The target is molybdopterin adenylyltransferase from Corynebacterium.

Target sequence: MVDQSLAKNEATRAAVIVSSHRVQTGVKPNHAGALAKEMLAASGYAVDEPRVIGEGRDDVSEALDQALATGARIILISGGTGCGPTDYTPEVAMERIHVRLTGVETQVLLAGLASSSKAGLSRAVIGLTSREPDATLIVTAPSSAGGVRDTLGVVLPLVDSITRKLAGC

Starting nanobody, numbered sequentially along the chain: QVKLEESGGGLVQAGGSLRLSCAASGSTFSILYIGWFRQAPGKEREFVADIIVGIGFPYYADSVKGRFTIYRDNYKNTVYLQMNSLKPEDTAVYYCNAKSVLVPREYWGQGTQVTVSS

The two are predicted to dock like this:
Amino acid sequence: MVDQSLAKNEATRAAVIVSSHRVQTGVKPNHAGALAKEMLAASGYAVDEPRVIGEGRDDVSEALDQALATGARIILISGGTGCGPTDYTPEVAMERIHVRLTGVETQVLLAGLASSSKAGLSRAVIGLTSREPDATLIVTAPSSAGGVRDTLGVVLPLVDSITRKLAGC
Amino acid sequence: QVKLEESGGGLVQAGGSLRLSCAASGSTFSILYIGWFRQAPGKEREFVADIIVGIGFPYYADSVKGRFTIYRDNYKNTVYLQMNSLKPEDTAVYYCNAKSVLVPREYWGQGTQVTVSS
């Protein structure tokens, strides 16, 4: 059986997308993207440099589709999860998510609320593109490094369980 | 509930080393982060280092990176902070801290004093 699981190995790819005008224009360093790459790499994924894009539906949609096309099995999108006029990451992600993992989203929210009541403003979504063993896990997160830490800290320990469920176990 | 108990503090000369321990007990299965904050007299409590329990990923404040190492003993449910190349600026009460995914709160130990003399 060909291993198509989300479980990490040297061939398994992950992608990091950072939606931030301030990072794109060099006003802010990409702390969130760098951290996401480091955490995914430490978990055994092959991860290219984070892709920094602008804000809004079109930029996020294009970047997500390109990451999906490369065969990435986990895609983290940082930024665009608030309620602002250019915050469309959850909507774009939901157009590709077939199986939403609302319990995992709740775990991330609870971790964030331990530090700040403002964590409740996040509209981040997490889910799978299909119920097939080759599904991609789409993970959206706030723009901050702390939000990325909370999100991946919750999600990454669960990947083996998700992989087993997709295999019918 | 989670209970955190620190140990290992003390008086040490600049350039020296100490190892702090934090033993966690109670309902620890839901702990996402466990680590350390410190507070010097008259200053705000500041982050030092933590570890993501589920994946063992360490994270450090810039002021301690390269000098401090955080690691976990899974069998003893204990987190250690190895502090090398200590400076007088490291003098503080060090608090163990944990964050859970079950409740939106942080747990704190009672603190252990670290004093670094010239």
């Amino acid at each position: 059986m060909v291993d198509q699981s989300l479980a990490k190995n040297e061939a398994t790819r992950a992608a990091v997308i950072v939606s931030s005008h301030r990072v794109q224009t060099g006003v802010k360093p990409n702390h969130a993207g760098a951290l996401a790459k480091e955490m995914l790499a430490a978990s055994g994924y092959a991860v290219d440099e984070p892709r920094v894009i602008g804000e809004g539906r079109d930029d996020v949609s294009e970047a997500l589709d390109q990451a999906l096309a490369t065969g990435a099995r986990i895609i983290l999108i940082s930024g665009g999860t608030g309620c602002g006029p250019t915050d469309y990451t959850p909507e774009v992600a939901m157009e590709r998510i077939h199986v939403r993992l609302t319990g995992v989203e709740t775990q991330v929210l609870l971790a964030g609320l331990a530090s700040s009541s403002k964590a409740g403003l996040s509209r981040a979504v997490i889910g799978l593109t299909s119920r097939e063993p080759d599904a991609t896990l789409i993970v959206t997160a706030p723009s901050s490094a702390g939000g990325v830490r909370d999100t991946l800290g919750v999600v990454l320990p669960l990947v083996d369980s998700i992989t087993r469920k997709l295999a019918g176990c | 509930q989670v209970k955190l108990e620190e140990s290992g503090g003390g008086l040490v000369q600049a350039g020296g080393s100490l190892r702090l321990s934090c033993a966690a007990s109670g309902s620890t299965f839901s702990i996402l982060y466990i680590g350390w904050f410190r507070q010097a007299p008259g200053k705000e409590r500041e982050f030092v280092a933590d570890i993501i329990v589920g994946i063992g990923f360490p994270y450090y404040a810039d002021s301690v990176k390269g000098r401090f190492t955080i690691y976990r003993d899974n069998y003893k449910n204990t987190v250690y902070l190895q502090m090398n190349s200590l400076k007088p600026e490291d003098t503080a009460v060090y608090y163990c801290n944990a964050k859970s995914v079950l409740v939106p709160r942080e747990y704190w130990g009672q603190g252990t004093q670290v004093t670094v003399s010239s």

All structures and effects on binding described here are computed predictions, not measurements.

Design 1 makes the swaps I34L, V101I, L102S and E106H. Predicted affinity is higher, and it becomes the running best. In the binder's CDR3, Val101 only grazes the target, whereas the longer Ile101 rests against target Gln107. His106 keeps the contact of Glu106 with target Ala114 but loses its hydrogen bond to Ser115. Positions 34 and 102 make little or no contact before or after, and binder Ile52 now reaches target Arg149. Closer packing may explain the gain, though no swap is isolated.

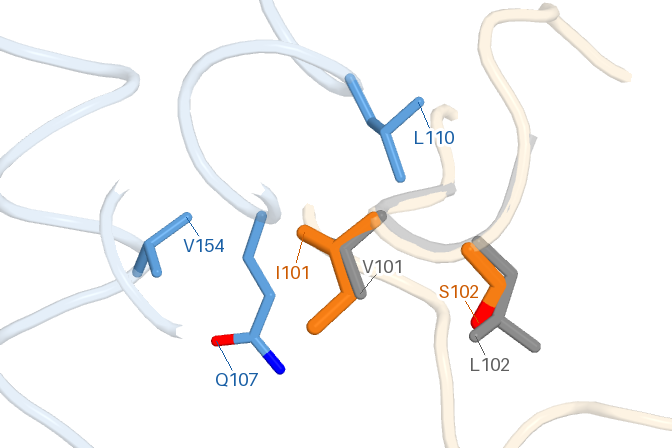
V101I and L102S near target Gln107, Leu110 and Val154, with old side chains gray, new ones orange and target residues blue. Each close-up shows one of several predicted models, with close polar atoms joined by dashes; the text goes by what most predictions agree on, which may be fewer bonds.

Design 2 adds L32I, Y33E, I52R and P104R to the running best. It underperforms severely in silico, with no reliable binding pose. Binder Tyr33 had hydrogen-bonded to target Asp150, and Ile52 had lain against target Arg149 and Gly153. In that arrangement Glu33 would face an acid and Arg52 another arginine, so charge repulsion is a plausible cause.

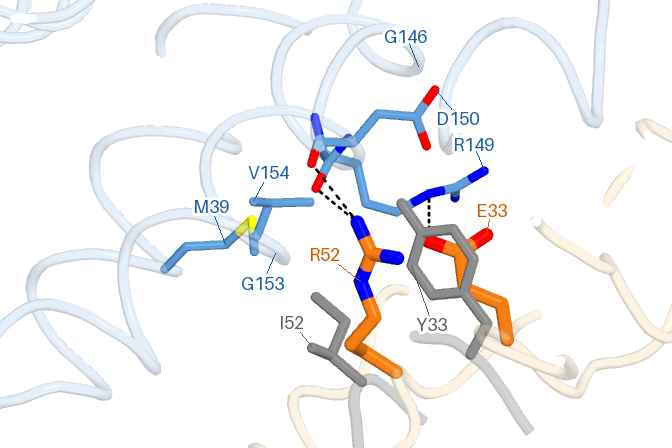
Y33E and I52R with target Arg149, Asp150 and Gly153.

Design 3 combines I52T, Y59A, I101N and P104Y, a set predicted to weaken binding. Binder Thr52 loses target Gly153, and Ala59 gives up most of the tyrosine's contact with target Arg149. Asn101 shifts from target Gln107 to Ala111, Tyr104 extends to target Ala114, and binder Phe57 gains a backbone hydrogen bond to Arg149. These additions apparently fail to repay the lost packing.

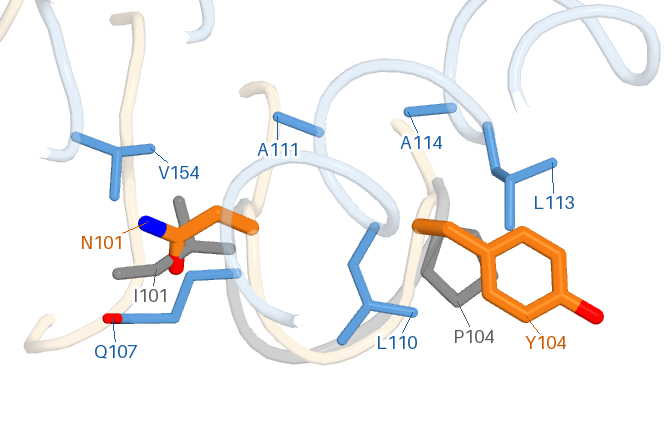
P104Y and I101N beside target Gln107, Leu110, Ala111, Leu113 and Ala114.

Design 4 carries D50Y, I52A and S102G. Predicted affinity is far lower, and the binder cannot be placed with confidence. Tyrosine cannot reproduce the salt bridge from binder Asp50 to target Arg149, and Ala52 shortens a side chain that had touched the same arginine. Losing this support is a likelier cause than the swap at Ser102, which only brushed target Leu110.

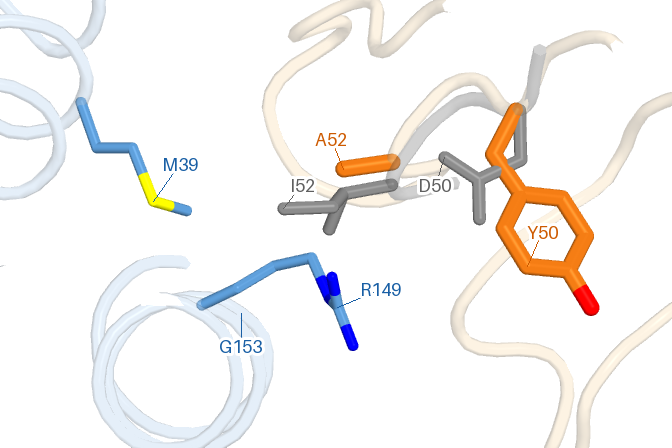
I52A and D50Y with target Met39, Arg149 and Gly153.

In design 5, L32E, D50Q and R105L are computed to be highly unfavorable, and no dependable complex emerges. Neutral Gln50 cannot pair charges with target Arg149, while Glu32 would put a carboxylate where leucine had covered target Gly153 and Val154. Either could be costly. Binder Arg105 had made only glancing contact with target Ala114.

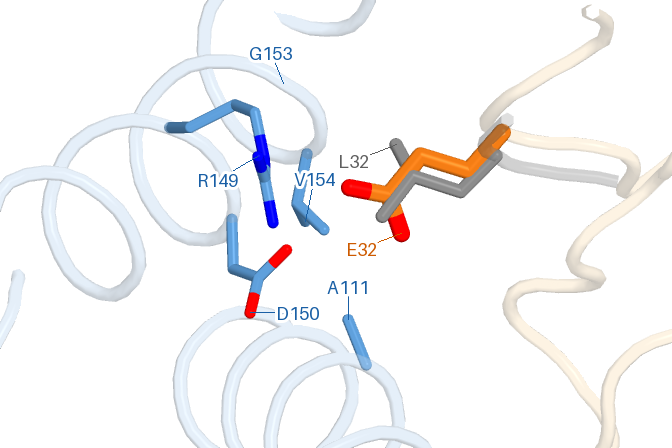
L32E near target Asp150, Gly153 and Val154.

Design 6 introduces I55S, F57L, Y59L and K99A. Together they are predicted to weaken binding greatly, leaving the pose uncertain. In the running best, binder Ile55 lies on target Leu156 and Pro157, Phe57 on target Leu35, Glu38, Met39 and Ala42, and Tyr59 on target Arg149. Binder Lys99 forms a salt bridge with target Asp150 and hydrogen bonds to Ser115 and the Ala111 backbone. Shrinking all these side chains probably strips away too much of the interface.

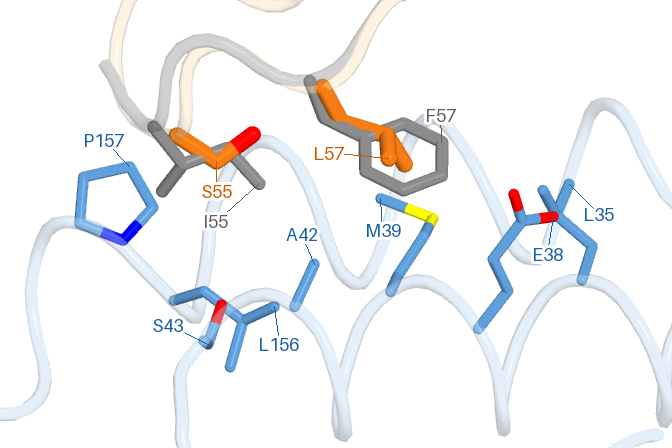
F57L and I55S laid onto the earlier design's pose, near target Leu35, Met39, Leu156 and Pro157.

With Y33Q, I52R, S100T and V103I, design 7 has much lower predicted affinity and no trustworthy pose. The swaps at binder positions 100 and 103 are conservative and affect residues that hardly meet the target. Suspicion therefore falls on removing the Tyr33 ring from target Arg149 and Asp150, and on again placing a positive Arg52 beside Arg149.

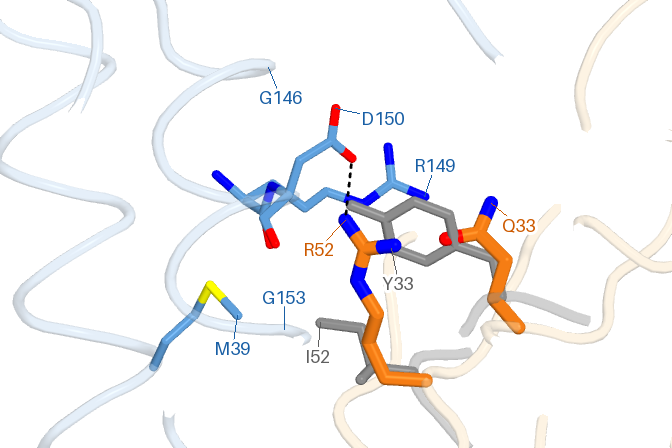
I52R and Y33Q with target Arg149, Asp150 and Gly153.

Design 8, with G54S, I101P and R105S, underperforms the running best in silico. Binder Ser54 gains packing against target Pro157, Pro101 still meets target Gln107, and position 105 stays marginal. The contacts do not explain the loss. Removing a glycine and adding a proline both restrict the backbone, which might strain the loops.

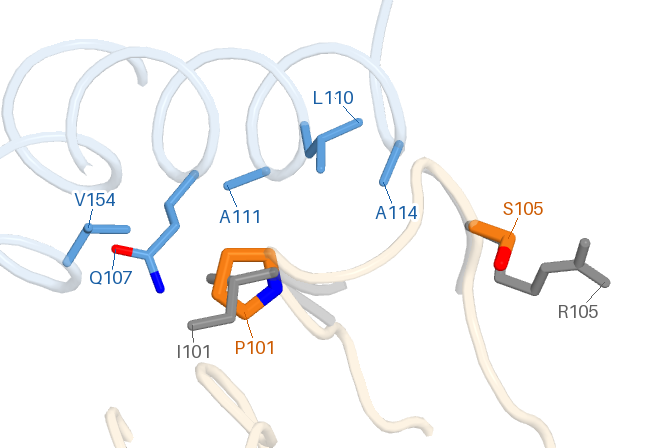
I101P and R105S beside target Gln107, Leu110 and Ala114.

Design 9 makes Y33H, K99N and I101T. Predicted affinity is about the same, so design 1 remains the running best. Binder His33 keeps a hydrogen bond to target Asp150, and Thr101 still touches target Gln107, but Asn99 loses the lysine's salt bridge and hydrogen bonds. New packing of binder Leu32, Ile52 and Tyr59 against target Asp150, Met39 and Leu35, respectively, may compensate. Despite its rich contacts, Lys99 is replaceable in this setting.

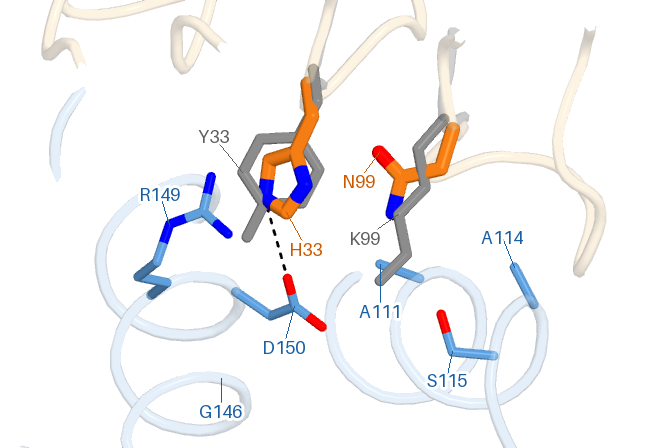
K99N and Y33H near target Ala111, Ser115, Arg149 and Asp150.

Design 10 brings in L32S, Y33F and P104M, which are computed to be strongly unfavorable. Binder Ser32 loses target Gly153 and Val154. Phe33, lacking a hydroxyl, makes no hydrogen bond to target Asp150 and sits on Gly153 instead. Met104 keeps target Leu110 but loses Leu113, and the unchanged binder Lys99 loses its hydrogen bonds to target Ala111 and Ser115. The disturbance seems to spread beyond the swapped residues.

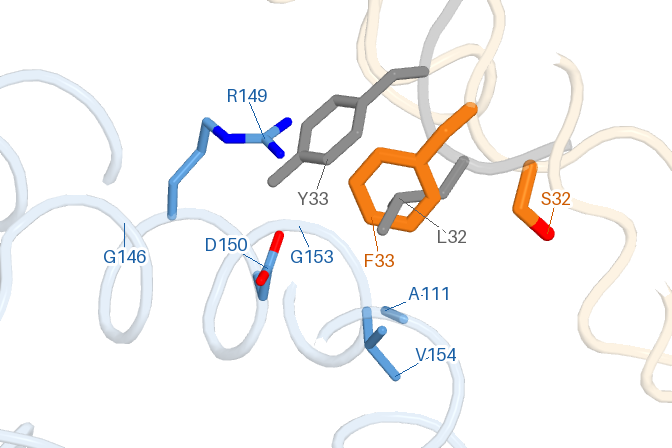
Y33F and L32S with target Arg149, Asp150, Gly153 and Val154.

In design 11, S30G, S100D, P104A and H106Q leave predicted binding essentially unchanged and are not carried forward. Binder Gly30 and Asp100 make no lasting contact. Ala104 still reaches target Leu110 and Leu113, suggesting that a small nonpolar side chain suffices, and Gln106 hydrogen-bonds to the backbone of target Ala114. Extra packing by binder Ile101 may offset contacts lost by Tyr33 and Lys99.

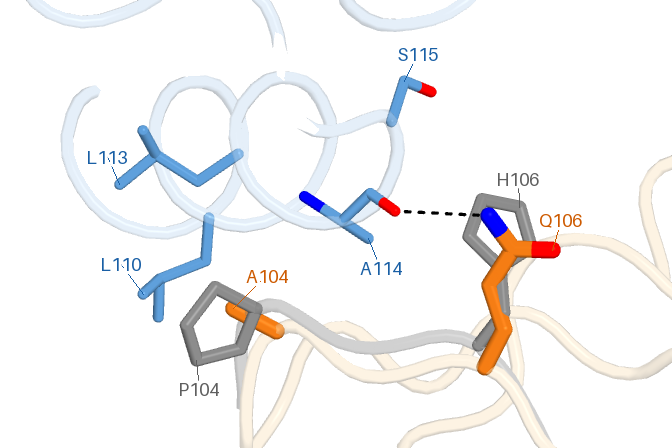
P104A and H106Q beside target Leu110, Leu113, Ala114 and Ser115.

Design 12 combines F29S, Y33H and I52T. It outperforms design 1 in silico and becomes the running best. Binder His33 hydrogen-bonds to both target Arg149 and Asp150, a pair that may suit an imidazole ring because it can accept and donate at once. Thr52 keeps target Gly153 but leaves Arg149, and position 29 remains out of contact. Binder Leu32 gains target Asp150, and Tyr59 gains target Leu35. Y33H and I52T each appeared earlier in designs that brought no gain, so the accompanying swaps seem to matter.

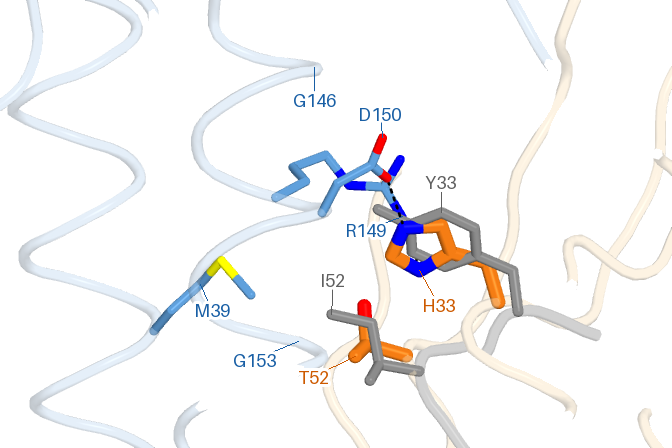
Y33H and I52T with target Arg149, Asp150 and Gly153.

Design 13 applies I55S, F57W and K99V to the new running best. Predicted affinity is far lower, with no convincing pose. Binder Ser55 would offer little nonpolar surface to target Leu156 and Pro157, Trp57 may crowd the target helix around Met39, and Val99 cannot form a salt bridge with target Asp150. Since design 9 tolerates losing Lys99, the CDR2 swaps are the stronger suspects.

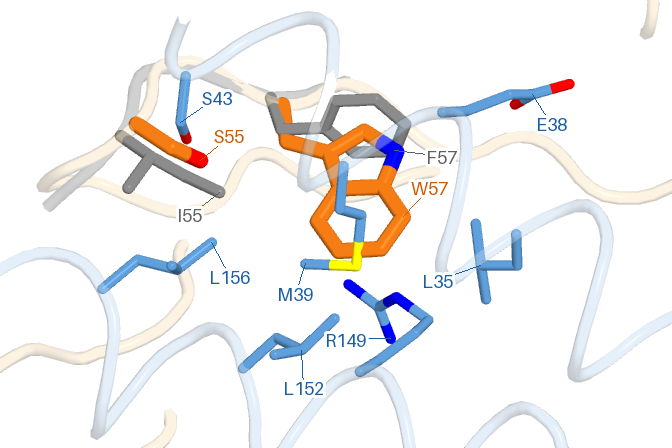
F57W and I55S laid onto the earlier design's pose, near target Leu35, Glu38, Met39 and Leu156.

Design 14 changes CDR2 with T52D, I55L, F57Y and Y59W. The set is predicted to weaken binding sharply, and no reliable complex is modelled. Binder Asp52 would bring a charge against target Gly153. The other swaps change the shape or bulk of side chains that had fitted against target Leu35, Met39 and Leu156. This surface may demand a close fit as well as hydrophobic character, though the effects cannot be separated.

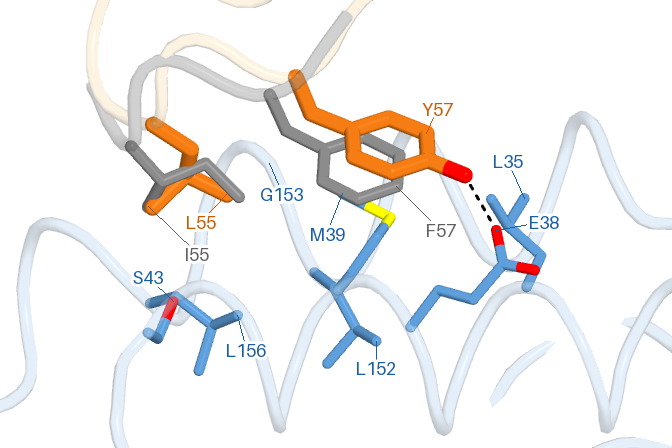
F57Y and I55L with target Leu35, Glu38, Met39 and Leu156.

Design 15 carries L32I, D50S and R105K and is computed to be unfavorable. Binder Ile32 keeps target Asp150 and Gly153 but loses Val154, while Ser50 holds target Arg149 by a hydrogen bond in place of the salt bridge. Position 105 remains peripheral. Added packing by binder Ile101 and Pro104 apparently does not make up the difference.

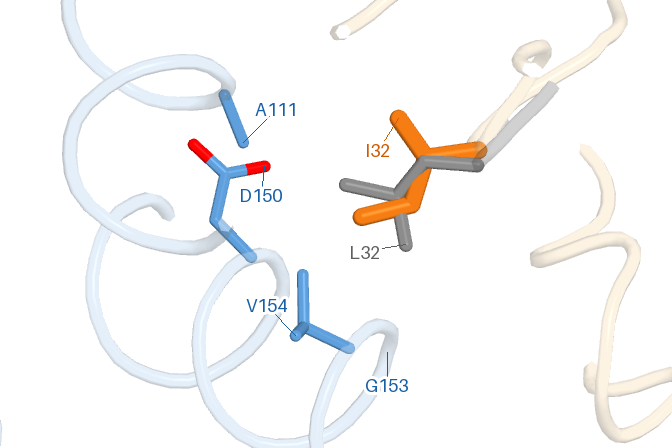
L32I near target Asp150, Gly153 and Val154.

Design 16 makes H33E, P104A and H106Q, and it underperforms by a wide margin in silico. Binder Glu33 gains a salt bridge with target Arg149 but also lies close to the negative Asp150. Ala104 retains its packing, and Gln106 trades a hydrogen bond to target Ser115 for one to the Ala114 backbone. Both CDR3 swaps are tolerated in design 11, albeit on a different background, which points to repulsion at Glu33 as the likely cause.

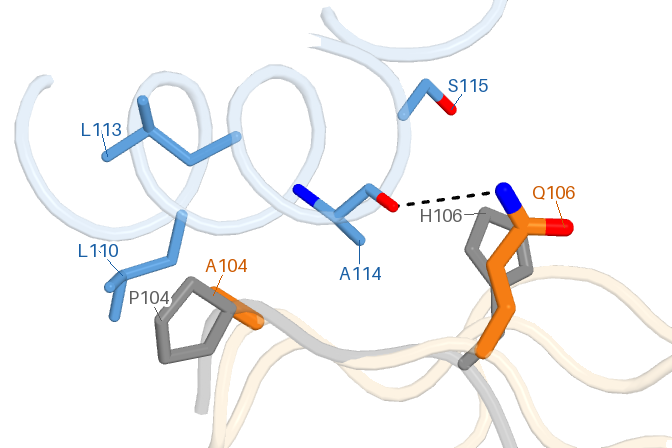
P104A and H106Q with target Leu110, Leu113, Ala114 and Ser115.

The overall best is design 12, which carries F29S, Y33H, I34L, I52T, V101I, L102S and E106H. Its interface is modelled with confidence, and its predicted affinity is far higher than that of the starting nanobody.

Final sequence: QVKLEESGGGLVQAGGSLRLSCAASGSTSSILHLGWFRQAPGKEREFVADITVGIGFPYYADSVKGRFTIYRDNYKNTVYLQMNSLKPEDTAVYYCNAKSISVPRHYWGQGTQVTVSS

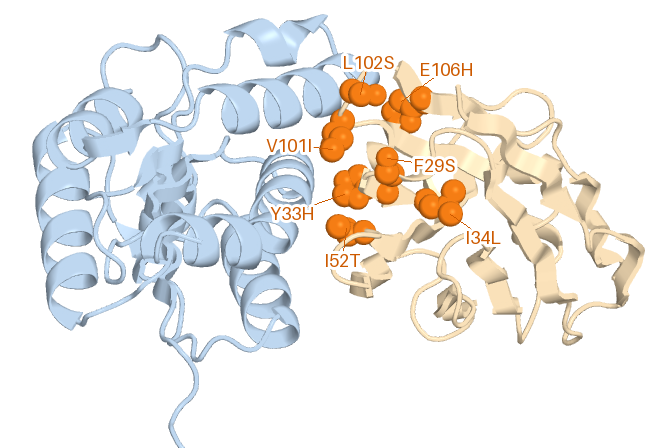
The final complex, with the target pale blue, the binder pale orange and side chains that differ from the start as orange spheres.

The predictions favor a binder that satisfies target Arg149 and Asp150 together, with Asp50 pairing with the arginine and a hydrogen-bonding ring at position 33, histidine or tyrosine, engaging the aspartate. Around this polar center they favor well-fitted hydrophobic side chains: Leu32 on target Gly153 and Val154, Ile55 on target Leu156 and Pro157, Phe57 on the target helix from Leu35 to Ala42, and Tyr59 on target Leu35 and Arg149. Position 52 suits an uncharged, branched threonine or isoleucine.

CDR3, which follows the target helix from Gln107 to Ser115, appears more forgiving. Lys99, Ile101, Pro104 and His106 carry its contacts, yet each is replaced in some design with little predicted change.

The predictions disfavor designs with glutamate at binder position 33, a charge at 52, or replacements for Leu32, Asp50, Ile55, Phe57 or Tyr59. Because every design changes several residues, these preferences are inferences from combinations of swaps.